# An antibody Fv against a Cro/CI family transcriptional regulator

The target is a Cro/CI family transcriptional regulator, or possibly one domain of it. The site is largely helical, with a patch of tyrosine and leucine side chains beside a strongly acidic stretch.

Target sequence: MRNNLKYYRELRGLTTRELAKRSRVSQAHIVFIEQEKRAPTIPIARRIAKALDCELDEIFPEEYEHLKI

Starting Fv: VH: EVQLVESGGGLVQPGGSLRLSCAASGFDFDTEQWNWVRQAPGKGLEWVANILASGSSTYYVDSVRGRFTISRDNAKNSLYLQMNSLRAEDTAVYYCARRERGSGRYYSLPLAYWGQGTLVTVSS VL: DIQMTQSPSTLSASVGDRVTITCRASQSVGKRYAWYQQKPRKAPKLLIYKASQLASGVPSRFSGSGSGTEFTLTISSLQPDDFATYYCQQILIPEWTFGGGTKVEIK

Residues are numbered sequentially along each chain, not by an antibody scheme. All structures and binding effects here are model predictions, and experiments might show otherwise.

At the outset, CDR-H2 and CDR-L3 share target Y7, while CDR-H3 spans target L11, R12, D53 and E58. Light-chain R32 and K50 form salt bridges with the acidic stretch. Each round starts from the best design so far and is compared with it.

## The margins of CDR-L3 and CDR-H2

If the binder takes on light-chain I93→R in round 1, its engagement with the target will likely be preserved. Arginine rests against target N4 as isoleucine does, so this contact seems not to need a branched hydrophobic residue. Elsewhere, heavy-chain S57 meets target E10 and light-chain S28 hydrogen-bonds to target E65, without net benefit. The starting design stays.

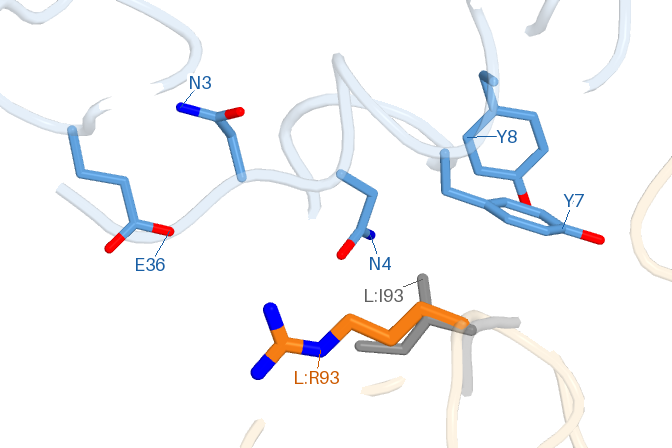
Light-chain I93→R near target N4, Y7 and Y8, with the old side chain gray, the new one orange and target residues blue. Here and below, any dashes link polar atoms that lie close in one sampled model; the text follows the consensus of the predictions, so the two can differ.

In round 2, predicted affinity for the heavy-chain S54→T variant stays about the same. Neither residue makes lasting contact with the target, so the added methyl group apparently has nothing to engage. Serine remains.

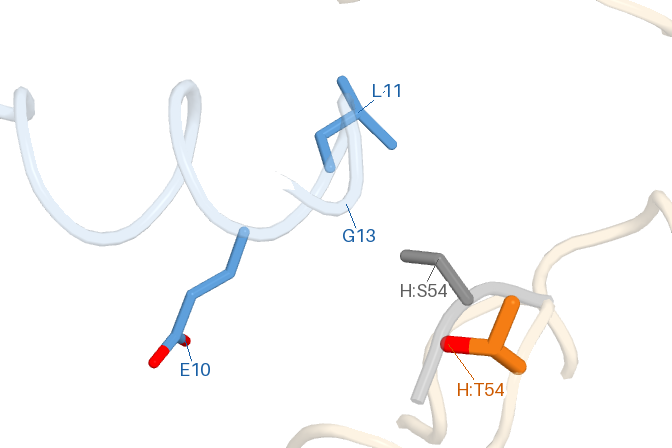
Heavy-chain S54→T with target E10, L11 and G13.

## The heavy-chain loops

Should heavy-chain R105→S be adopted in round 3, the target is expected to be held about equally tightly. Arginine lies against target D53, whereas serine only grazes target E55 and E58. The D53 contact appears to contribute little at this stage, and the replacement is not kept.

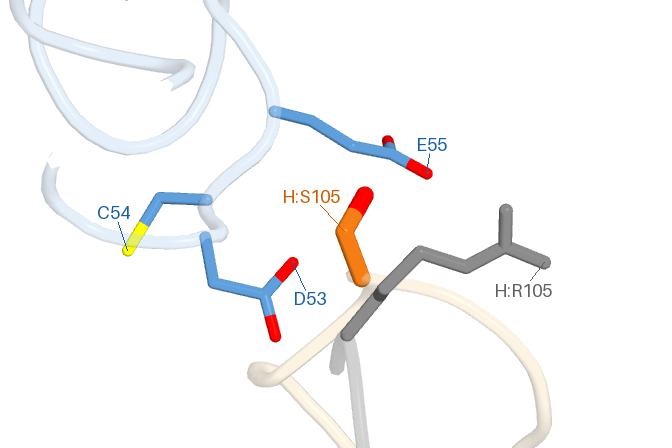
Heavy-chain R105→S with target D53, C54 and E55.

If the binder takes on heavy-chain Y106→L in round 4, engagement will likely be much as before. Tyrosine only brushes target E58, while leucine settles against target L11 and R12. Heavy-chain Y107, however, loses its contacts with those same residues, suggesting that one side chain simply stands in for another. The starting design stands.

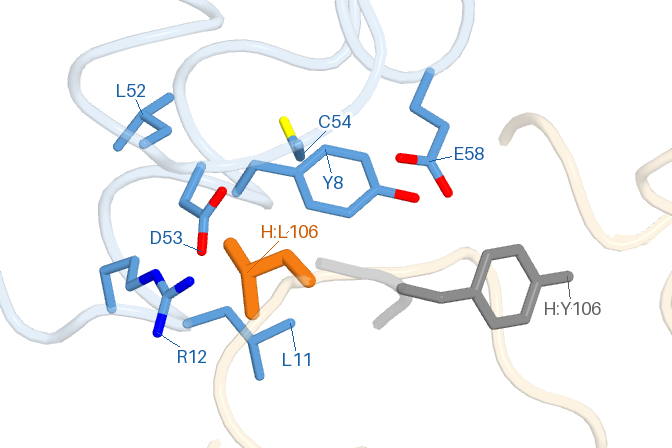
Heavy-chain Y106→L with target L11, R12 and E58.

In round 5, predicted affinity for the heavy-chain Y106→T variant goes up. The glancing contact with target E58 becomes a hydrogen bond, although heavy-chain R105 leaves target D53. A short side chain bearing a hydroxyl suits a nearby carboxylate, which may explain the gain in this setting. This becomes the best design so far.

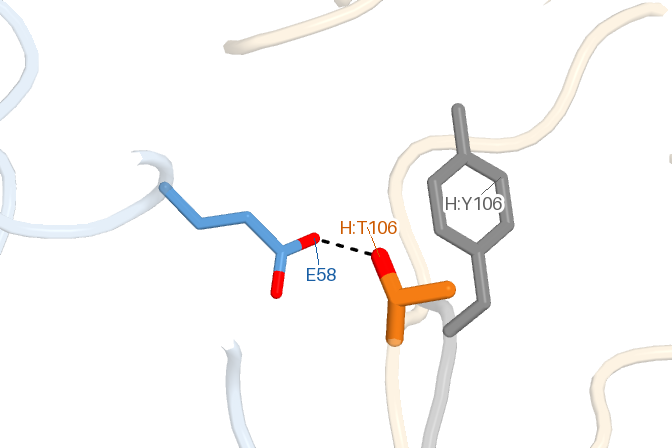
Heavy-chain Y106→T with target E58.

Should heavy-chain G104→R be adopted in round 6, the modelled hold on the target is about equally tight. Glycine's backbone hydrogen bond to target R12 gives way to a marginal contact with target D53, and light-chain W96 parts from target Y7. The new charge finds no salt bridge, and glycine stays.

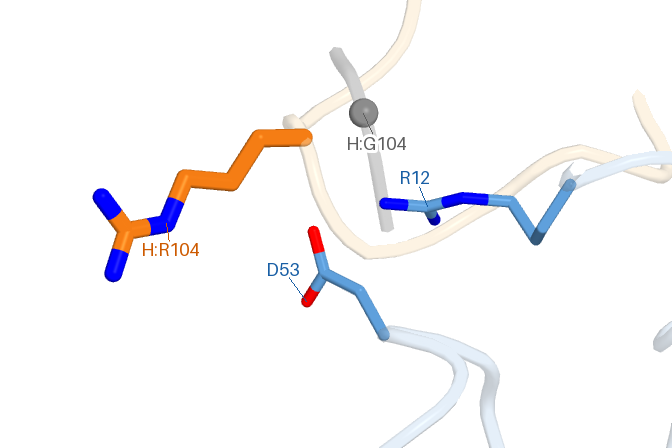
Heavy-chain G104→R with target R12 and D53.

With heavy-chain G55→S in round 7, engagement will likely be preserved. This CDR-H2 position has no stable target contact before or after. Light-chain W96 again loses its contact with target Y7 at no evident cost, and the replacement is set aside.

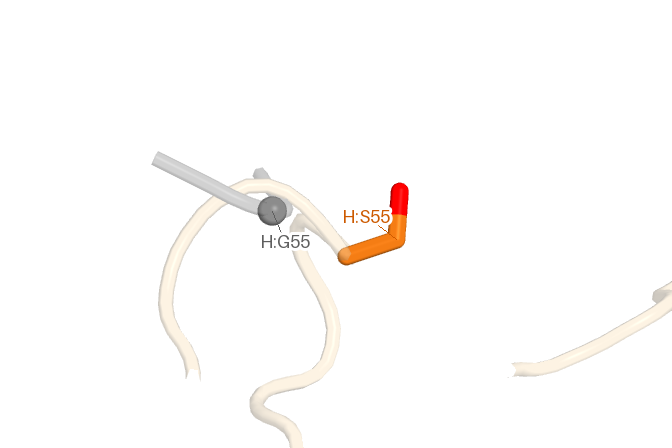
Heavy-chain G55→S, with no target residue near enough to draw.

## CDR-L3 opposite target Y8

In round 8, predicted affinity for the light-chain L92→P variant goes down sharply. Leucine lies against target Y8, E58 and P61, and its backbone hydrogen-bonds to Y8. The variant cannot be placed reliably on the target, so its contacts are unknown. Proline's ring may distort the backbone that makes this bond, and leucine is retained.

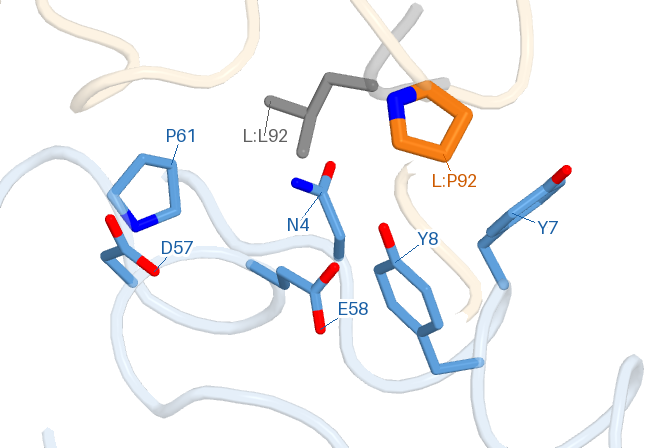
Light-chain L92→P with target Y8, E58 and P61.

Should light-chain L92→K be adopted in round 9, the target is predicted to be held more weakly. Again no dependable arrangement of the complex emerges. Although target E58 is close, a flexible, charged side chain plausibly fits poorly against the rings of target Y8 and P61. Lysine is dropped.

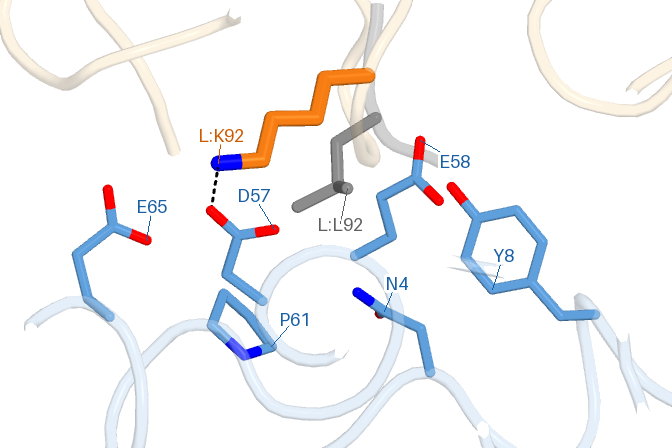
Light-chain L92→K with target Y8, D57, E58 and P61.

If the binder takes on light-chain L92→R in round 10, engagement will likely be severely impaired. The binding geometry is too uncertain for contacts to explain the loss, but lysine and arginine together suggest that this position needs nonpolar packing more than positive charge. The round 5 design remains the best so far.

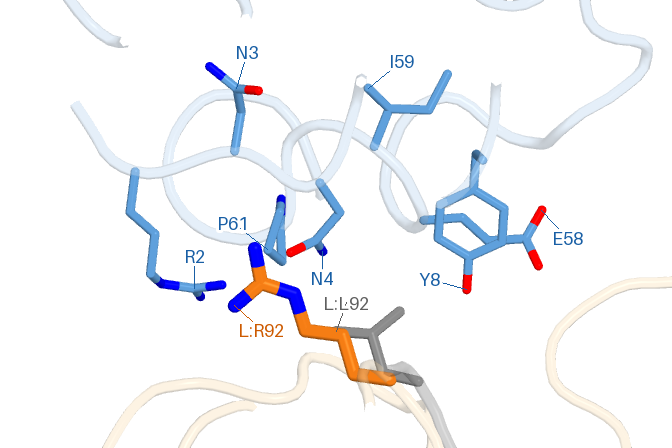
Light-chain L92→R, laid onto the earlier design's pose, with target N4, Y8, E58 and P61.

## The loops around target D57 and P61

Round 11 combines heavy-chain T106→R with light-chain S28→L and G30→S, and predicted affinity goes up. In CDR-L1, position 28 trades a hydrogen bond to the backbone of target P61 for broader packing against target P61, E62 and E65. Light-chain S30 touches and hydrogen-bonds to target D57, where glycine offers no lasting contact.

Heavy-chain R106 gives up threonine's bond to target E58 and finds no steady partner, so that bond is dispensable here, while heavy-chain S108 gains packing against E58. The contacts point toward CDR-L1, but no replacement can be credited separately. All three are carried forward.

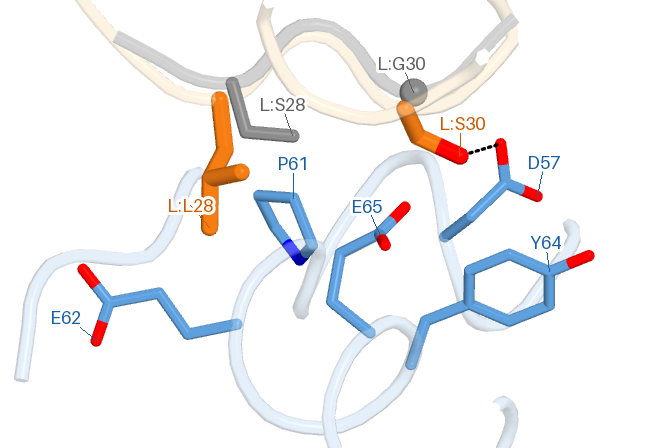
Light-chain S28→L and G30→S with target D57, P61, E62 and E65.

Should light-chain L92→I be adopted in round 12, the target is expected to be held more tightly. Isoleucine keeps the backbone hydrogen bond to target Y8 and the packing against target E58, though not leucine's packing against Y8. Heavy-chain S108 gains a backbone hydrogen bond to E58. Branching nearer the backbone may seat the loops better while keeping the position aliphatic. Isoleucine is kept.

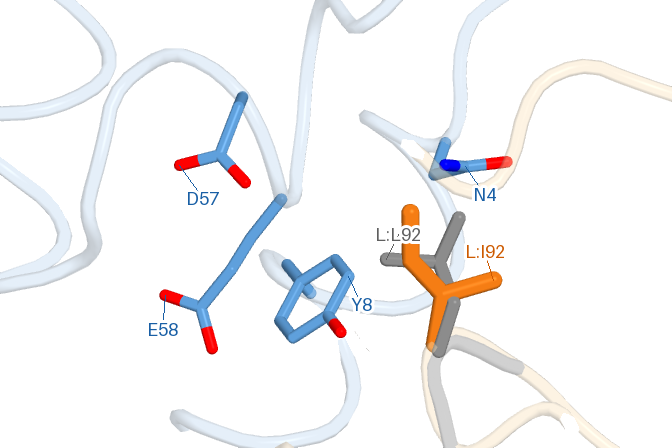
Light-chain L92→I with target Y8, D57 and E58.

If the binder takes on light-chain R32→N in round 13, engagement will likely be enhanced. Arginine's salt bridges to target E55, D57 and E58 give way to hydrogen bonds with both the side chain and backbone of D57. Light-chain S30 loses D57, and light-chain K50 loses its bridge to E55.

Meanwhile, heavy-chain R106 forms a salt bridge with target D57, and heavy-chain R105 rests on target C54 and bonds to its backbone. The small, neutral amide may leave room for these CDR-H3 arginines along the acidic stretch. This is now the best design so far.

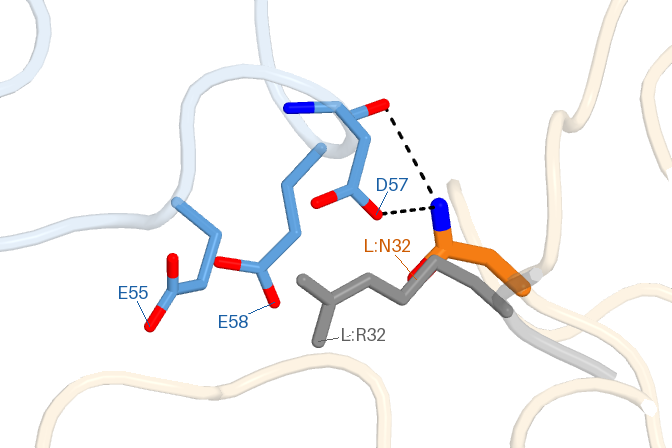
Light-chain R32→N with target E55, D57 and E58.

## The loops around target L11 and E58

In round 14, predicted affinity for the variant with heavy-chain Q33→D, E100→S and G102→D goes down. None of these positions holds the target steadily beforehand, and afterward only D33, in CDR-H1, grazes target L11. Light-chain S30 regains contact with target D57, but heavy-chain R105 loses its packing and salt bridge with target D53 and its bond to the backbone of target C54. Added negative charge may be unwelcome near this acidic surface, though the individual effects cannot be separated. None is kept.

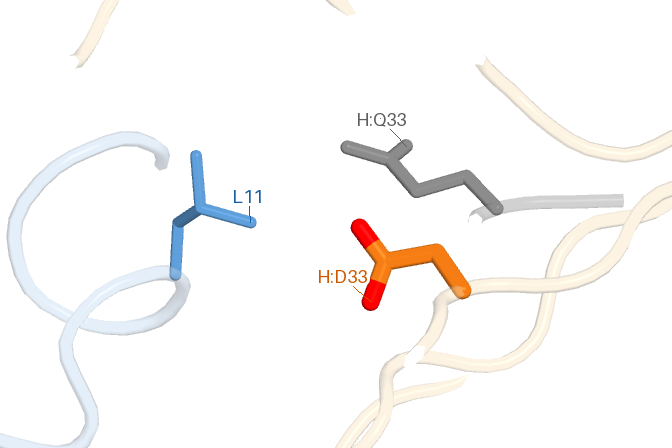
Heavy-chain Q33→D with target L11.

Should heavy-chain Y107→W and light-chain S30→R and P94→V be adopted in round 15, the target is predicted to be held far more weakly. Tryptophan adds contacts with target Y8 and C54 and exchanges tyrosine's hydrogen bond to target R12 for one to the backbone of target D53. Light-chain R30 abandons serine's bond to target E65 to reach target D57, I69 and the Y64 backbone. Valine, like proline, rests on target Y7.

Heavy-chain Q33 and L52 gain contacts around target Y7, but light-chain Q27 loses its packing against target R2, and light-chain L28 leaves target P61 and E62. The bulkier residues may shift the Fv at the expense of CDR-L1, although no single replacement can be blamed. All three are discarded.

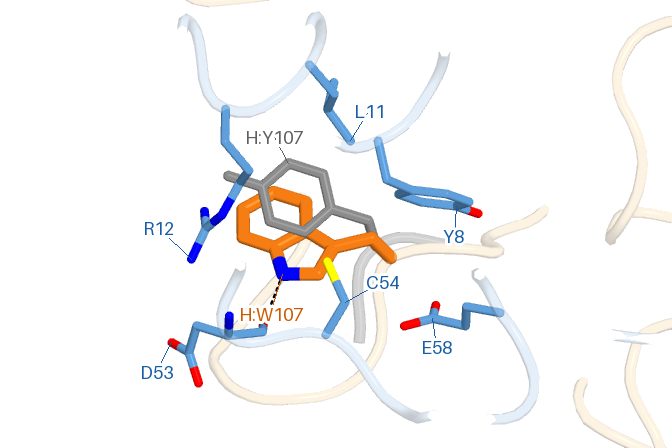
Heavy-chain Y107→W with target Y8, L11, R12, D53 and C54.

If the binder takes on heavy-chain S108→N in round 16, engagement will likely be impaired. Serine bonds to target E58 through both side chain and backbone. Asparagine bonds to target Y8 and E58 but forfeits the backbone bond, as does neighboring heavy-chain Y107, while heavy-chain R106 loses target E55 and D57. New contacts from light-chain S30 to target D57 and light-chain K50 to target E58 apparently do not compensate. The larger side chain probably displaces CDR-H3, and serine stays.

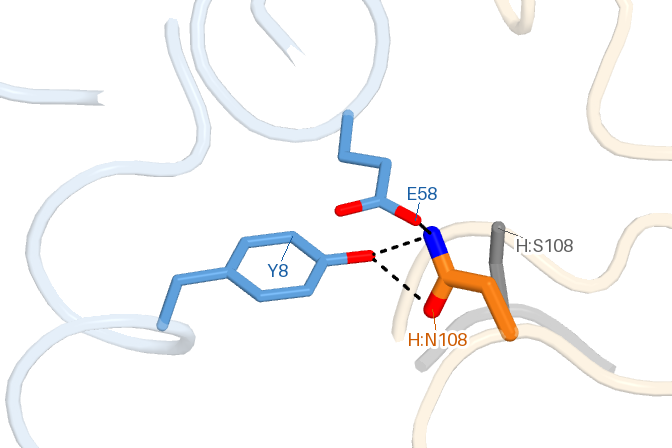
Heavy-chain S108→N with target Y8 and E58.

## The interface as a whole

The best design overall comes from round 13 and is predicted to bind far better than the start. It carries heavy-chain Y106→R and light-chain S28→L, G30→S, R32→N and L92→I.

Final Fv: VH: EVQLVESGGGLVQPGGSLRLSCAASGFDFDTEQWNWVRQAPGKGLEWVANILASGSSTYYVDSVRGRFTISRDNAKNSLYLQMNSLRAEDTAVYYCARRERGSGRRYSLPLAYWGQGTLVTVSS VL: DIQMTQSPSTLSASVGDRVTITCRASQLVSKNYAWYQQKPRKAPKLLIYKASQLASGVPSRFSGSGSGTEFTLTISSLQPDDFATYYCQQIIIPEWTFGGGTKVEIK

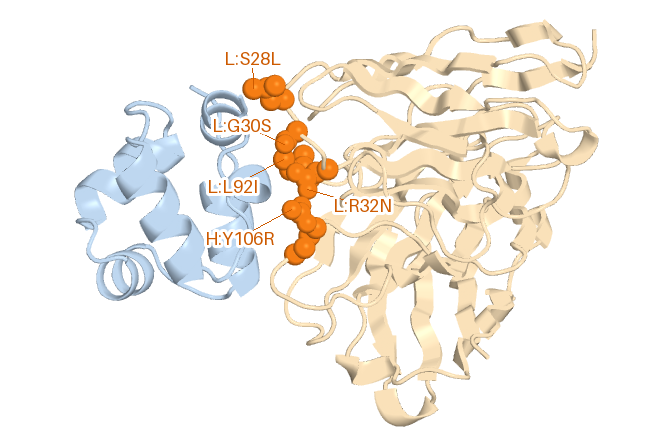
The whole final complex, with the target pale blue, the binder pale orange and side chains that differ from the start as orange spheres.

The predictions favor a CDR-H3 that lies close along the target. Heavy-chain Y107 covers target L11 and R12, a small serine at heavy-chain 108 bonds to target E58, and heavy-chain R105 and R106 pair with target D53 and D57.

On the light chain, they favor an aliphatic residue at 92, preferably isoleucine, with its backbone bonded to target Y8 and the nearby CDR-L3 residues covering target Y7. Asparagine at light-chain 32 suits target D57. Leucine at light-chain 28, against target P61 and E62, and serine at light-chain 30, bonded to target E65, are supported only as part of a combination.

The predictions disfavor proline or positive charge at light-chain 92, asparagine at heavy-chain 108, and the combinations that add acid to the heavy-chain loops or bulk at heavy-chain 107 and light-chain 30. Acidic as the site is, it appears to reward close fit and well-placed hydrogen bonds more than added positive charge alone.